# A minibinder against a Bacteroidota ketosteroid isomerase homolog

A lone phenylalanine marks this site on a ketosteroid isomerase homolog from Bacteroidota. It sits in a strand just beyond a helix rich in isoleucine, leucine and valine. All structures here are predictions, and every change in binding is a model's assessment of a predicted interface, not a measurement.

Target sequence: MKKIIYTAKVLVILILSSISSYAQQFNGNRDDIDVILKNTAQFSAYVMASDYQGISNSYTADAKIFPNKSNILSGDSIIEYWTLPEGISTPYHKIRQEEITIVGNTAYDYGYYEGKTKHKDGRISTWAGKYVIVWKKVDADWKMYLDIWNSTPQQSLP

Starting minibinder, 86 residues: NNKNKPNEFNGRSPNQLVKALKMAYSIVSKMPLSKEDKKELRKEIFKLILPLLIEAAENEYIDLFEGEIEVDGGKYKLTLEKIKEQ

At the start, the binder's first two helices lie against the target's N-terminal helix, along I4, A8, V12 and I15. Binder N7 rests on the phenylalanine, target F26, and binder E60 forms a salt bridge with target K94. Each step makes one change to the current lead, initially this starting design, and is compared with it.

## The helical contact

Step 1, Q16N, ranks worse than the starting design. Binder Q16, in the first helix, lies against target I19 and P158. Asparagine keeps the amide but is one methylene shorter. The variant cannot be placed reliably on the target, so there are no new contacts from which to read a cause, and the change is dropped.

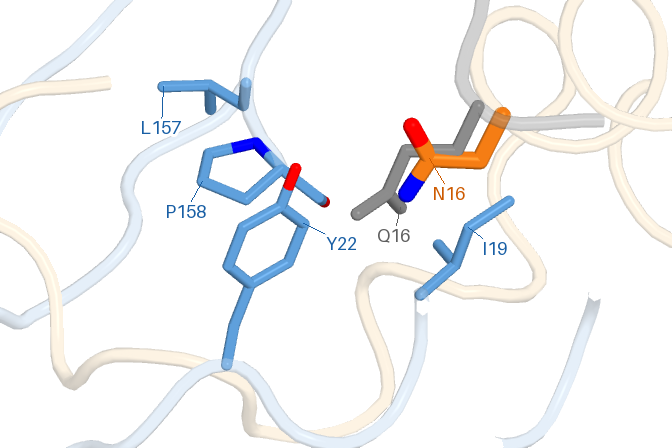
Q16N overlaid on the earlier pose near target I19, Y22 and P158, with the old side chain gray, the new one orange and target residues blue. Each close-up shows one of several predicted models, with close polar atoms joined by dashes; some don't hold up in repeat predictions, and the text doesn't count them.

Step 2, L48V, gives a poorer predicted binder and is also dropped. Leucine in the binder's second helix covers target A8, K9 and V12. Valine is shorter and less suited to a helix, and either property could weaken this patch. The variant's pose is too uncertain to distinguish them.

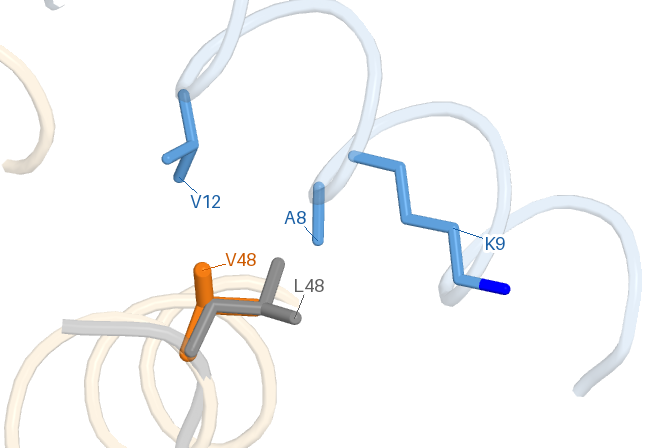
L48V overlaid on the earlier pose, beside target A8, K9 and V12.

In step 3, E44D is disfavored by the calculation. Binder E44, one turn away on the same helix, rests on target I5, while the aspartate variant has no dependable docked position. Since the charge is conserved, glutamate's longer aliphatic stem or greater helix propensity may be what counts. E44 stays.

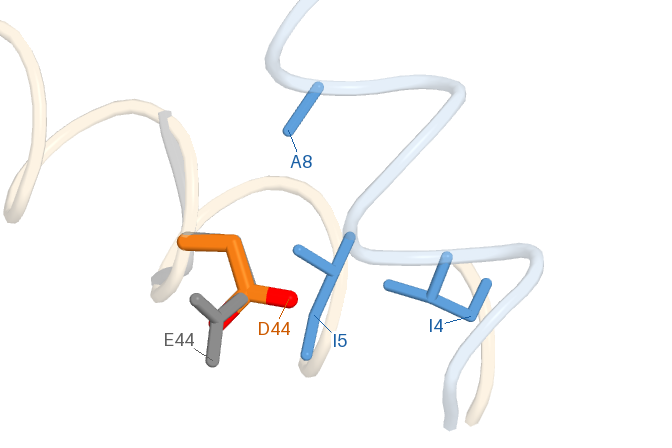
E44D overlaid on the earlier pose, beside target I4, I5 and A8.

Step 4, A20R, is a predicted loss. The alanine, in the binder's first helix, only grazes target I15, L16 and I19. A long, charged side chain is plausibly a poor match for these hydrophobic neighbors, although the model again fails to settle on a pose. The starting design remains the current lead.

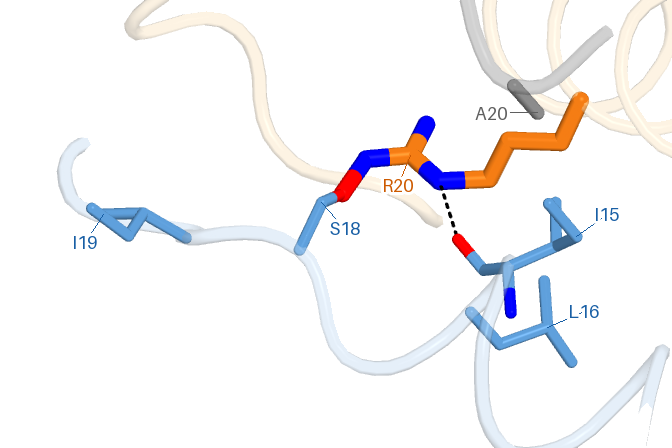
A20R with target I15, L16, S18 and I19.

## The strand and the binder's N-terminal segment

Step 5, F9R, ranks better and becomes the current lead. The phenylalanine in the binder's first strand makes no consistent contact with the target. Arginine hydrogen-bonds to target Q24, pairs backbone to backbone with that residue and lies against target F26. Elsewhere, binder G11 gains backbone pairing with target Y22, and binder E60 gains a hydrogen bond to the same tyrosine. Arginine offers a nonpolar stem for the ring and a polar tip for the glutamine, which may help hold the two strands in register.

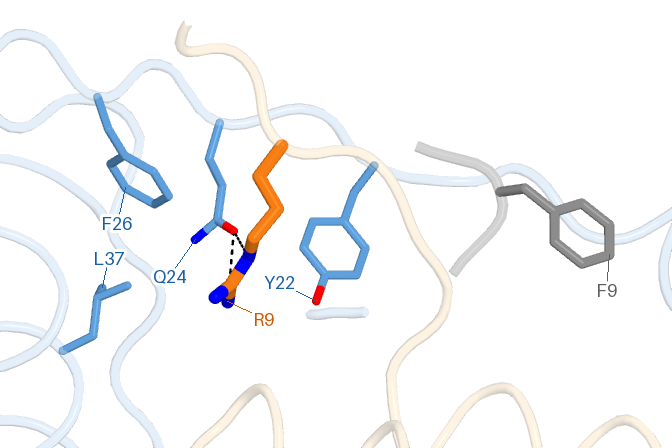
F9R with target Y22, Q24, F26 and L37, the old binder overlaid on the new pose.

Step 6, N4S, leaves the ranking essentially unchanged. Neither asparagine nor serine at this position in the binder's N-terminal loop keeps a lasting contact with the target here. Exchanging one small polar group for another seems to matter little, and N4 is retained.

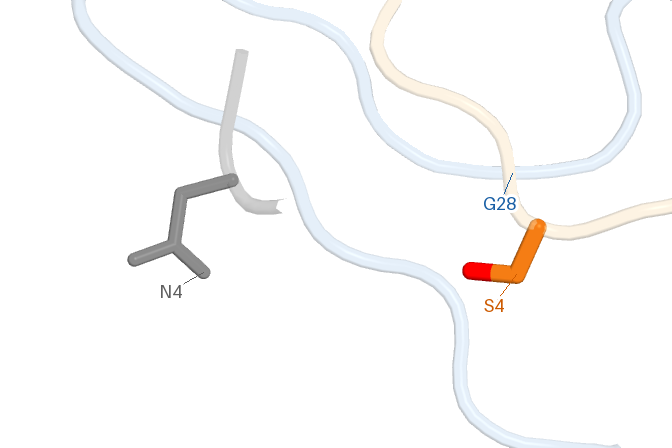
N4S near target G28, the old binder overlaid on the new pose.

Step 7, N7Y, produces a large predicted gain and is carried forward with F9R. Both residues pair with target F26 through the backbone, but tyrosine also packs against F26 and target R30. A broad aromatic ring suits both a phenyl group and the long side chain of an arginine. Binder K3 also engages, forming a backbone hydrogen bond with target R30 and both packing and a salt bridge with target D31. The tyrosine thus appears to anchor the binder's N-terminal segment and lengthen the interface.

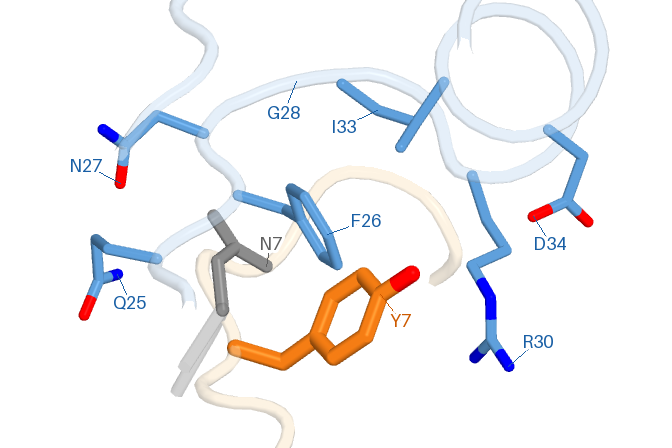
N7Y with target F26, N27, G28, R30, I33 and D34.

With step 8, G11L, the design ranks far better again, and this variant takes over as the current lead. Leucine preserves glycine's backbone pairing with target Y22 and adds a side chain that lies against the ring. It should also make the binder's strand less flexible. The neighboring contacts shift: binder Q16, A20 and L52 now pack on target S20, I19 and L16, respectively. Binder R12 leaves target S21, and binder Q16 gives up a hydrogen bond to S20. Covering Y22 and steadying the strand are the likeliest sources of the gain.

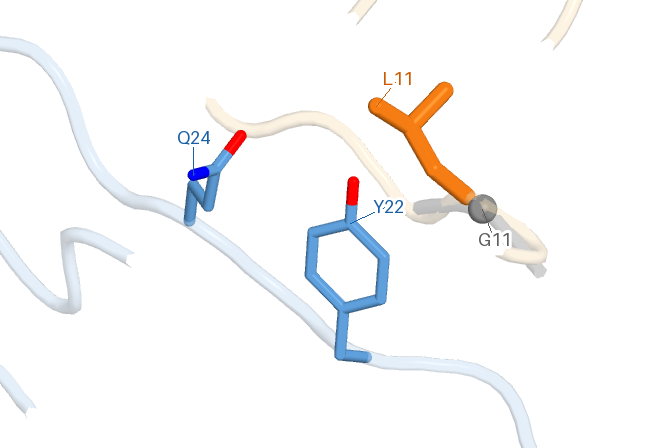
G11L with target Y22 and Q24.

## The flanks of the strand

Step 9, Y61R, ranks worse and is not kept. Binder Y61, in the loop after the second helix, rests on target L37 and K38. Arginine keeps these neighbors and reaches target A41, but it replaces an aromatic face with a positive charge beside a lysine, which may be the cost. Binder E8 gains contact with target A23, and binder Q16 regains its hydrogen bond to S20. The packing that binder Q16, A20 and L52 acquired in step 8 disappears.

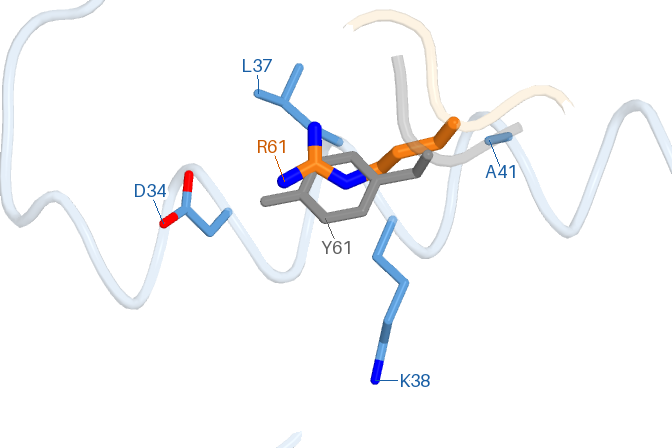
Y61R with target D34, L37, K38 and A41.

For step 10, Q16E, the calculation shows no clear preference. Glutamate, like glutamine, lies against target I19, S20 and P158 and hydrogen-bonds to the S20 backbone. The similar shape seems to preserve the arrangement, and the added charge has no evident effect. The current lead keeps Q16.

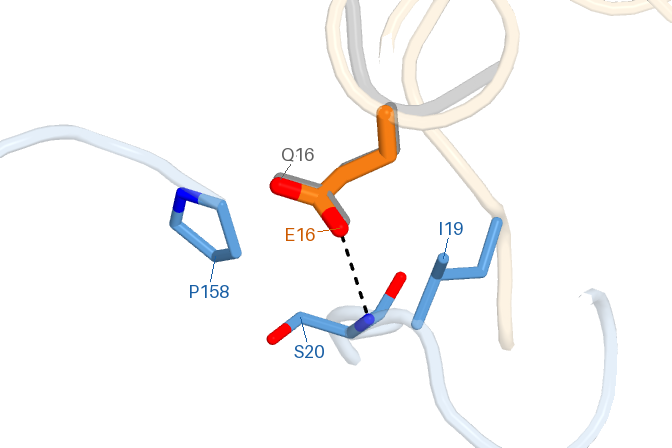
Q16E with target I19, S20 and P158.

Step 11, E60I, is a predicted loss, so the glutamate stays. From the end of the binder's second helix, E60 forms salt bridges with target K94 and R96 and a hydrogen bond with target Y22. Isoleucine can make none of these and only brushes target Y22 and A41. Binder R12 returns to target S21, while the step 8 packing of binder Q16, A20 and L52 is lost. Removing the acid from a basic patch is the most direct explanation.

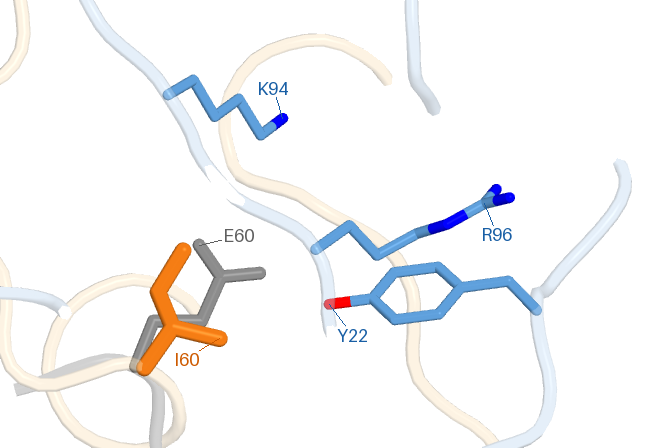
E60I with target Y22, K94 and R96.

Step 12, L17M, ranks about level with the current lead and is not adopted. Leucine in the binder's first helix is at the margin of target L16 and I19, whereas the more flexible methionine settles against L16. Binder R12 gains contact with target S21 and a hydrogen bond to the I19 backbone. The step 8 packing of binder Q16, A20 and L52 again disappears, this time with no net penalty, so its loss alone need not explain a poorer result.

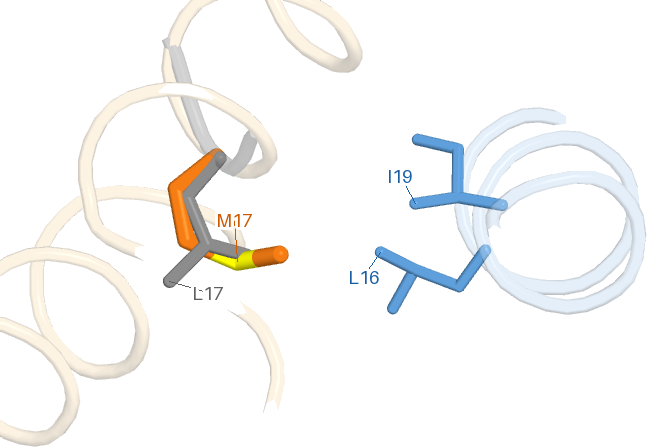
L17M with target L16 and I19.

## The strand and the first helix

In step 13, R9V yields a much poorer predicted binder and is rejected. Valine generally suits a strand. It keeps the backbone pairing with target Q24 and packs on both Q24 and F26, but its side chain cannot form arginine's hydrogen bond to Q24. The step 8 packing of binder Q16, A20 and L52 is also absent. The result suggests that pairing and nonpolar contact are not enough at this position.

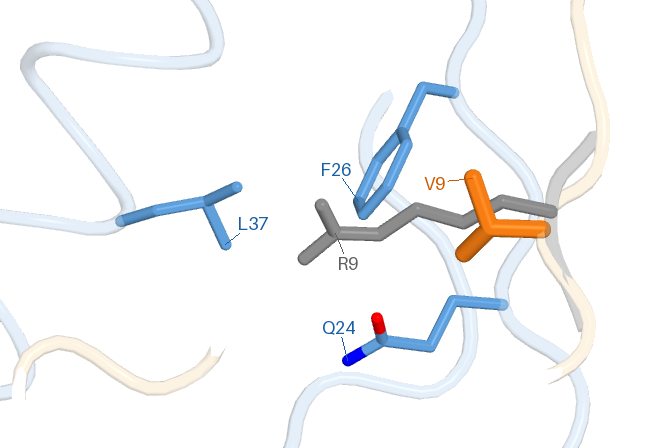
R9V with target Q24, F26 and L37.

Step 14, N10Q, is neutral in the calculation. Binder N10, in the strand, makes only glancing contact with target Y22 and A23. The longer glutamine reaches a hydrogen bond with target S21, and binder Q16 gains one with S20, while the step 8 packing is lost. These exchanges may offset one another, or exposed hydrogen bonds may add little when water can serve as a partner. N10 is retained.

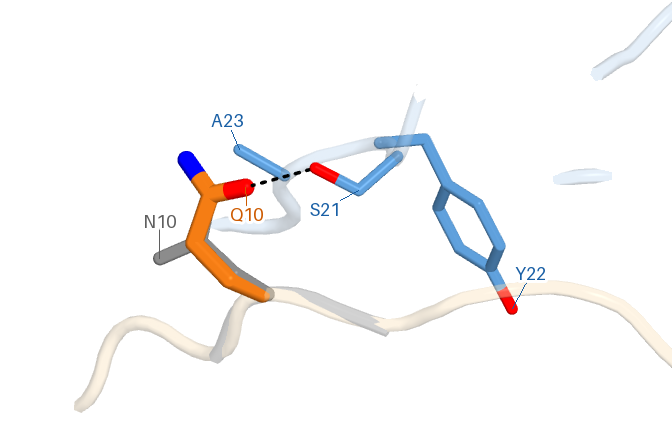
N10Q with target S21, Y22 and A23.

Step 15, M31S, brings neither a predicted gain nor a loss. Methionine in the loop between the binder's first two helices just reaches target T7, and serine makes no persistent contact. The position appears peripheral, and the current lead is unchanged.

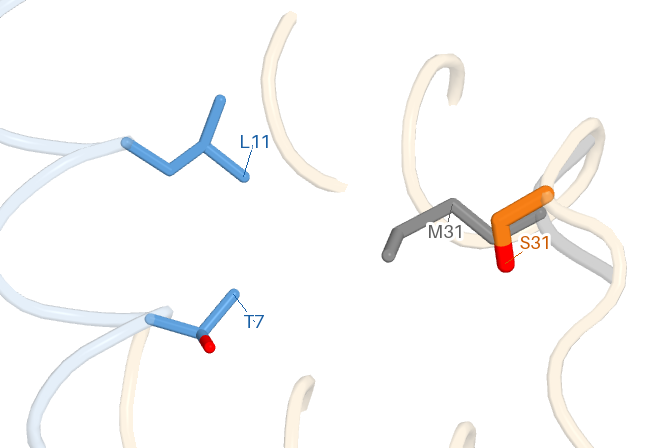
M31S with target T7 and L11.

Step 16, R9M, is strongly disfavored by the calculation, and R9 stays. Methionine resembles arginine's flexible stem, preserving the contact with target F26 and the backbone pairing with Q24. Like valine, it loses the side-chain hydrogen bond to Q24, and the step 8 packing goes too. Phenylalanine, valine and methionine all rank below arginine here, which points to its polar, charged tip. The variants do not separate hydrogen bonding from charge.

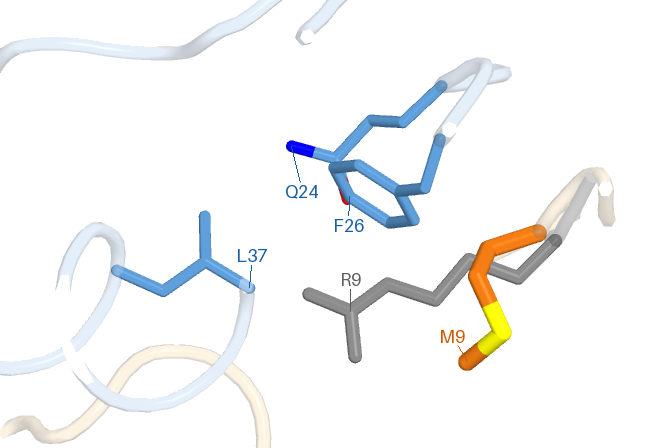
R9M with target Q24, F26 and L37.

Step 17, Y7N, restores the starting residue and ranks far worse, so the tyrosine is kept. Asparagine still pairs with target F26, touches it and even adds a hydrogen bond to its backbone. However, the packing on target R30 is gone, as are binder K3's interactions with target R30 and D31. This mirrors step 7 and supports the inference that the ring holds the N-terminal segment in place, even with binder L11 present.

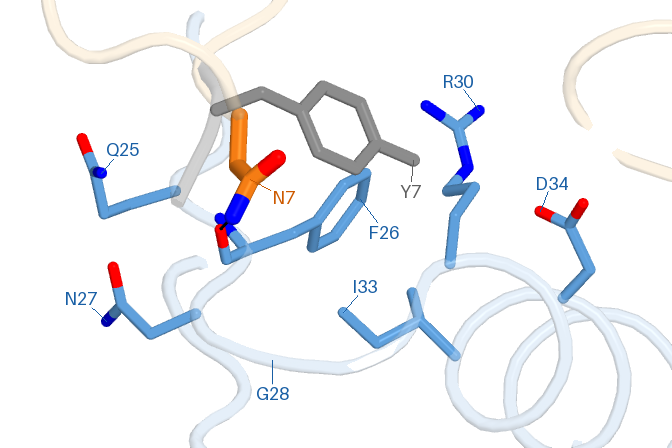
Y7N with target F26, N27, G28, R30, I33 and D34.

Step 18, Q16A, ranks about the same as the current lead and is not taken up. Alanine gives up glutamine's packing on target I19, S20 and P158 and its hydrogen bond to the S20 backbone, leaving only a light touch on I19 and S20. Those contacts therefore seem dispensable in this background, and short reach is not a general explanation for the Q16N result. That change was made before the strand was altered, when the interface may have been more fragile.

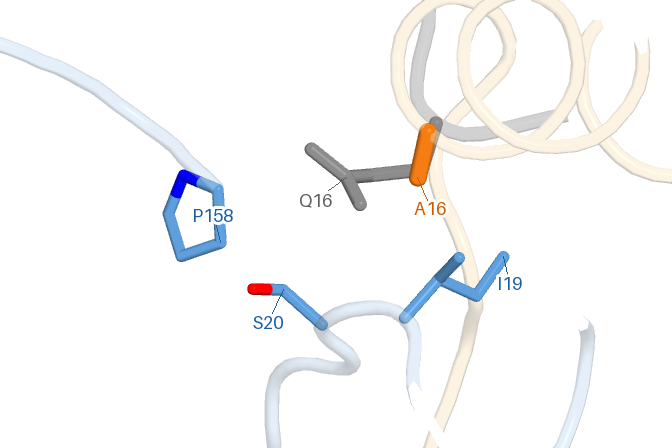
Q16A with target I19, S20 and P158.

## The assembled interface

The best design is the one from step 8, N7Y + F9R + G11L. It ranks far better than the start, and its interface is predicted with confidence.

Final minibinder: NNKNKPYERNLRSPNQLVKALKMAYSIVSKMPLSKEDKKELRKEIFKLILPLLIEAAENEYIDLFEGEIEVDGGKYKLTLEKIKEQ

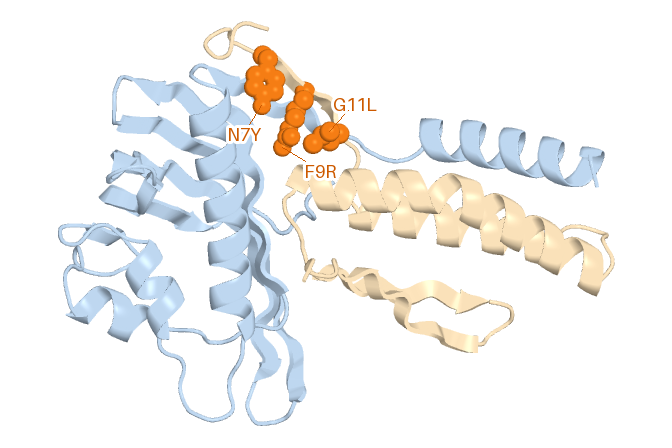
The final complex, with the target pale blue, the binder pale orange and the side chains that differ from the start shown as orange spheres.

The predictions favor a binder that pairs its backbone with target Y22, Q24 and F26 and matches the side chains along that strand. Binder position 7 does best with an aromatic ring against target F26 and R30, accompanied by binder K3 reaching target D31. Position 9 favors arginine, which both packs on F26 and hydrogen-bonds to Q24. Position 11 favors a hydrophobic side chain such as leucine over Y22. Alongside the strand, the calculation prefers an acid at binder 60, facing target K94 and R96, and tyrosine at binder 61, against target L37 and K38.

The target's N-terminal helix is covered in the model by nonpolar binder residues M23, I27, L41, I45, L48, I49 and L52, of which only L48 was varied. The predictions argue against shortening binder E44 or L48 and against arginine at 20, though these were tried only in the starting design and gave uncertain poses. They also disfavor asparagine at 7, nonpolar residues at 9 or 60, and arginine at 61. Binder positions 4, 10, 17 and 31 tolerate the substitutions tried, as does 16 once the strand changes are in place, but none offers a predicted gain.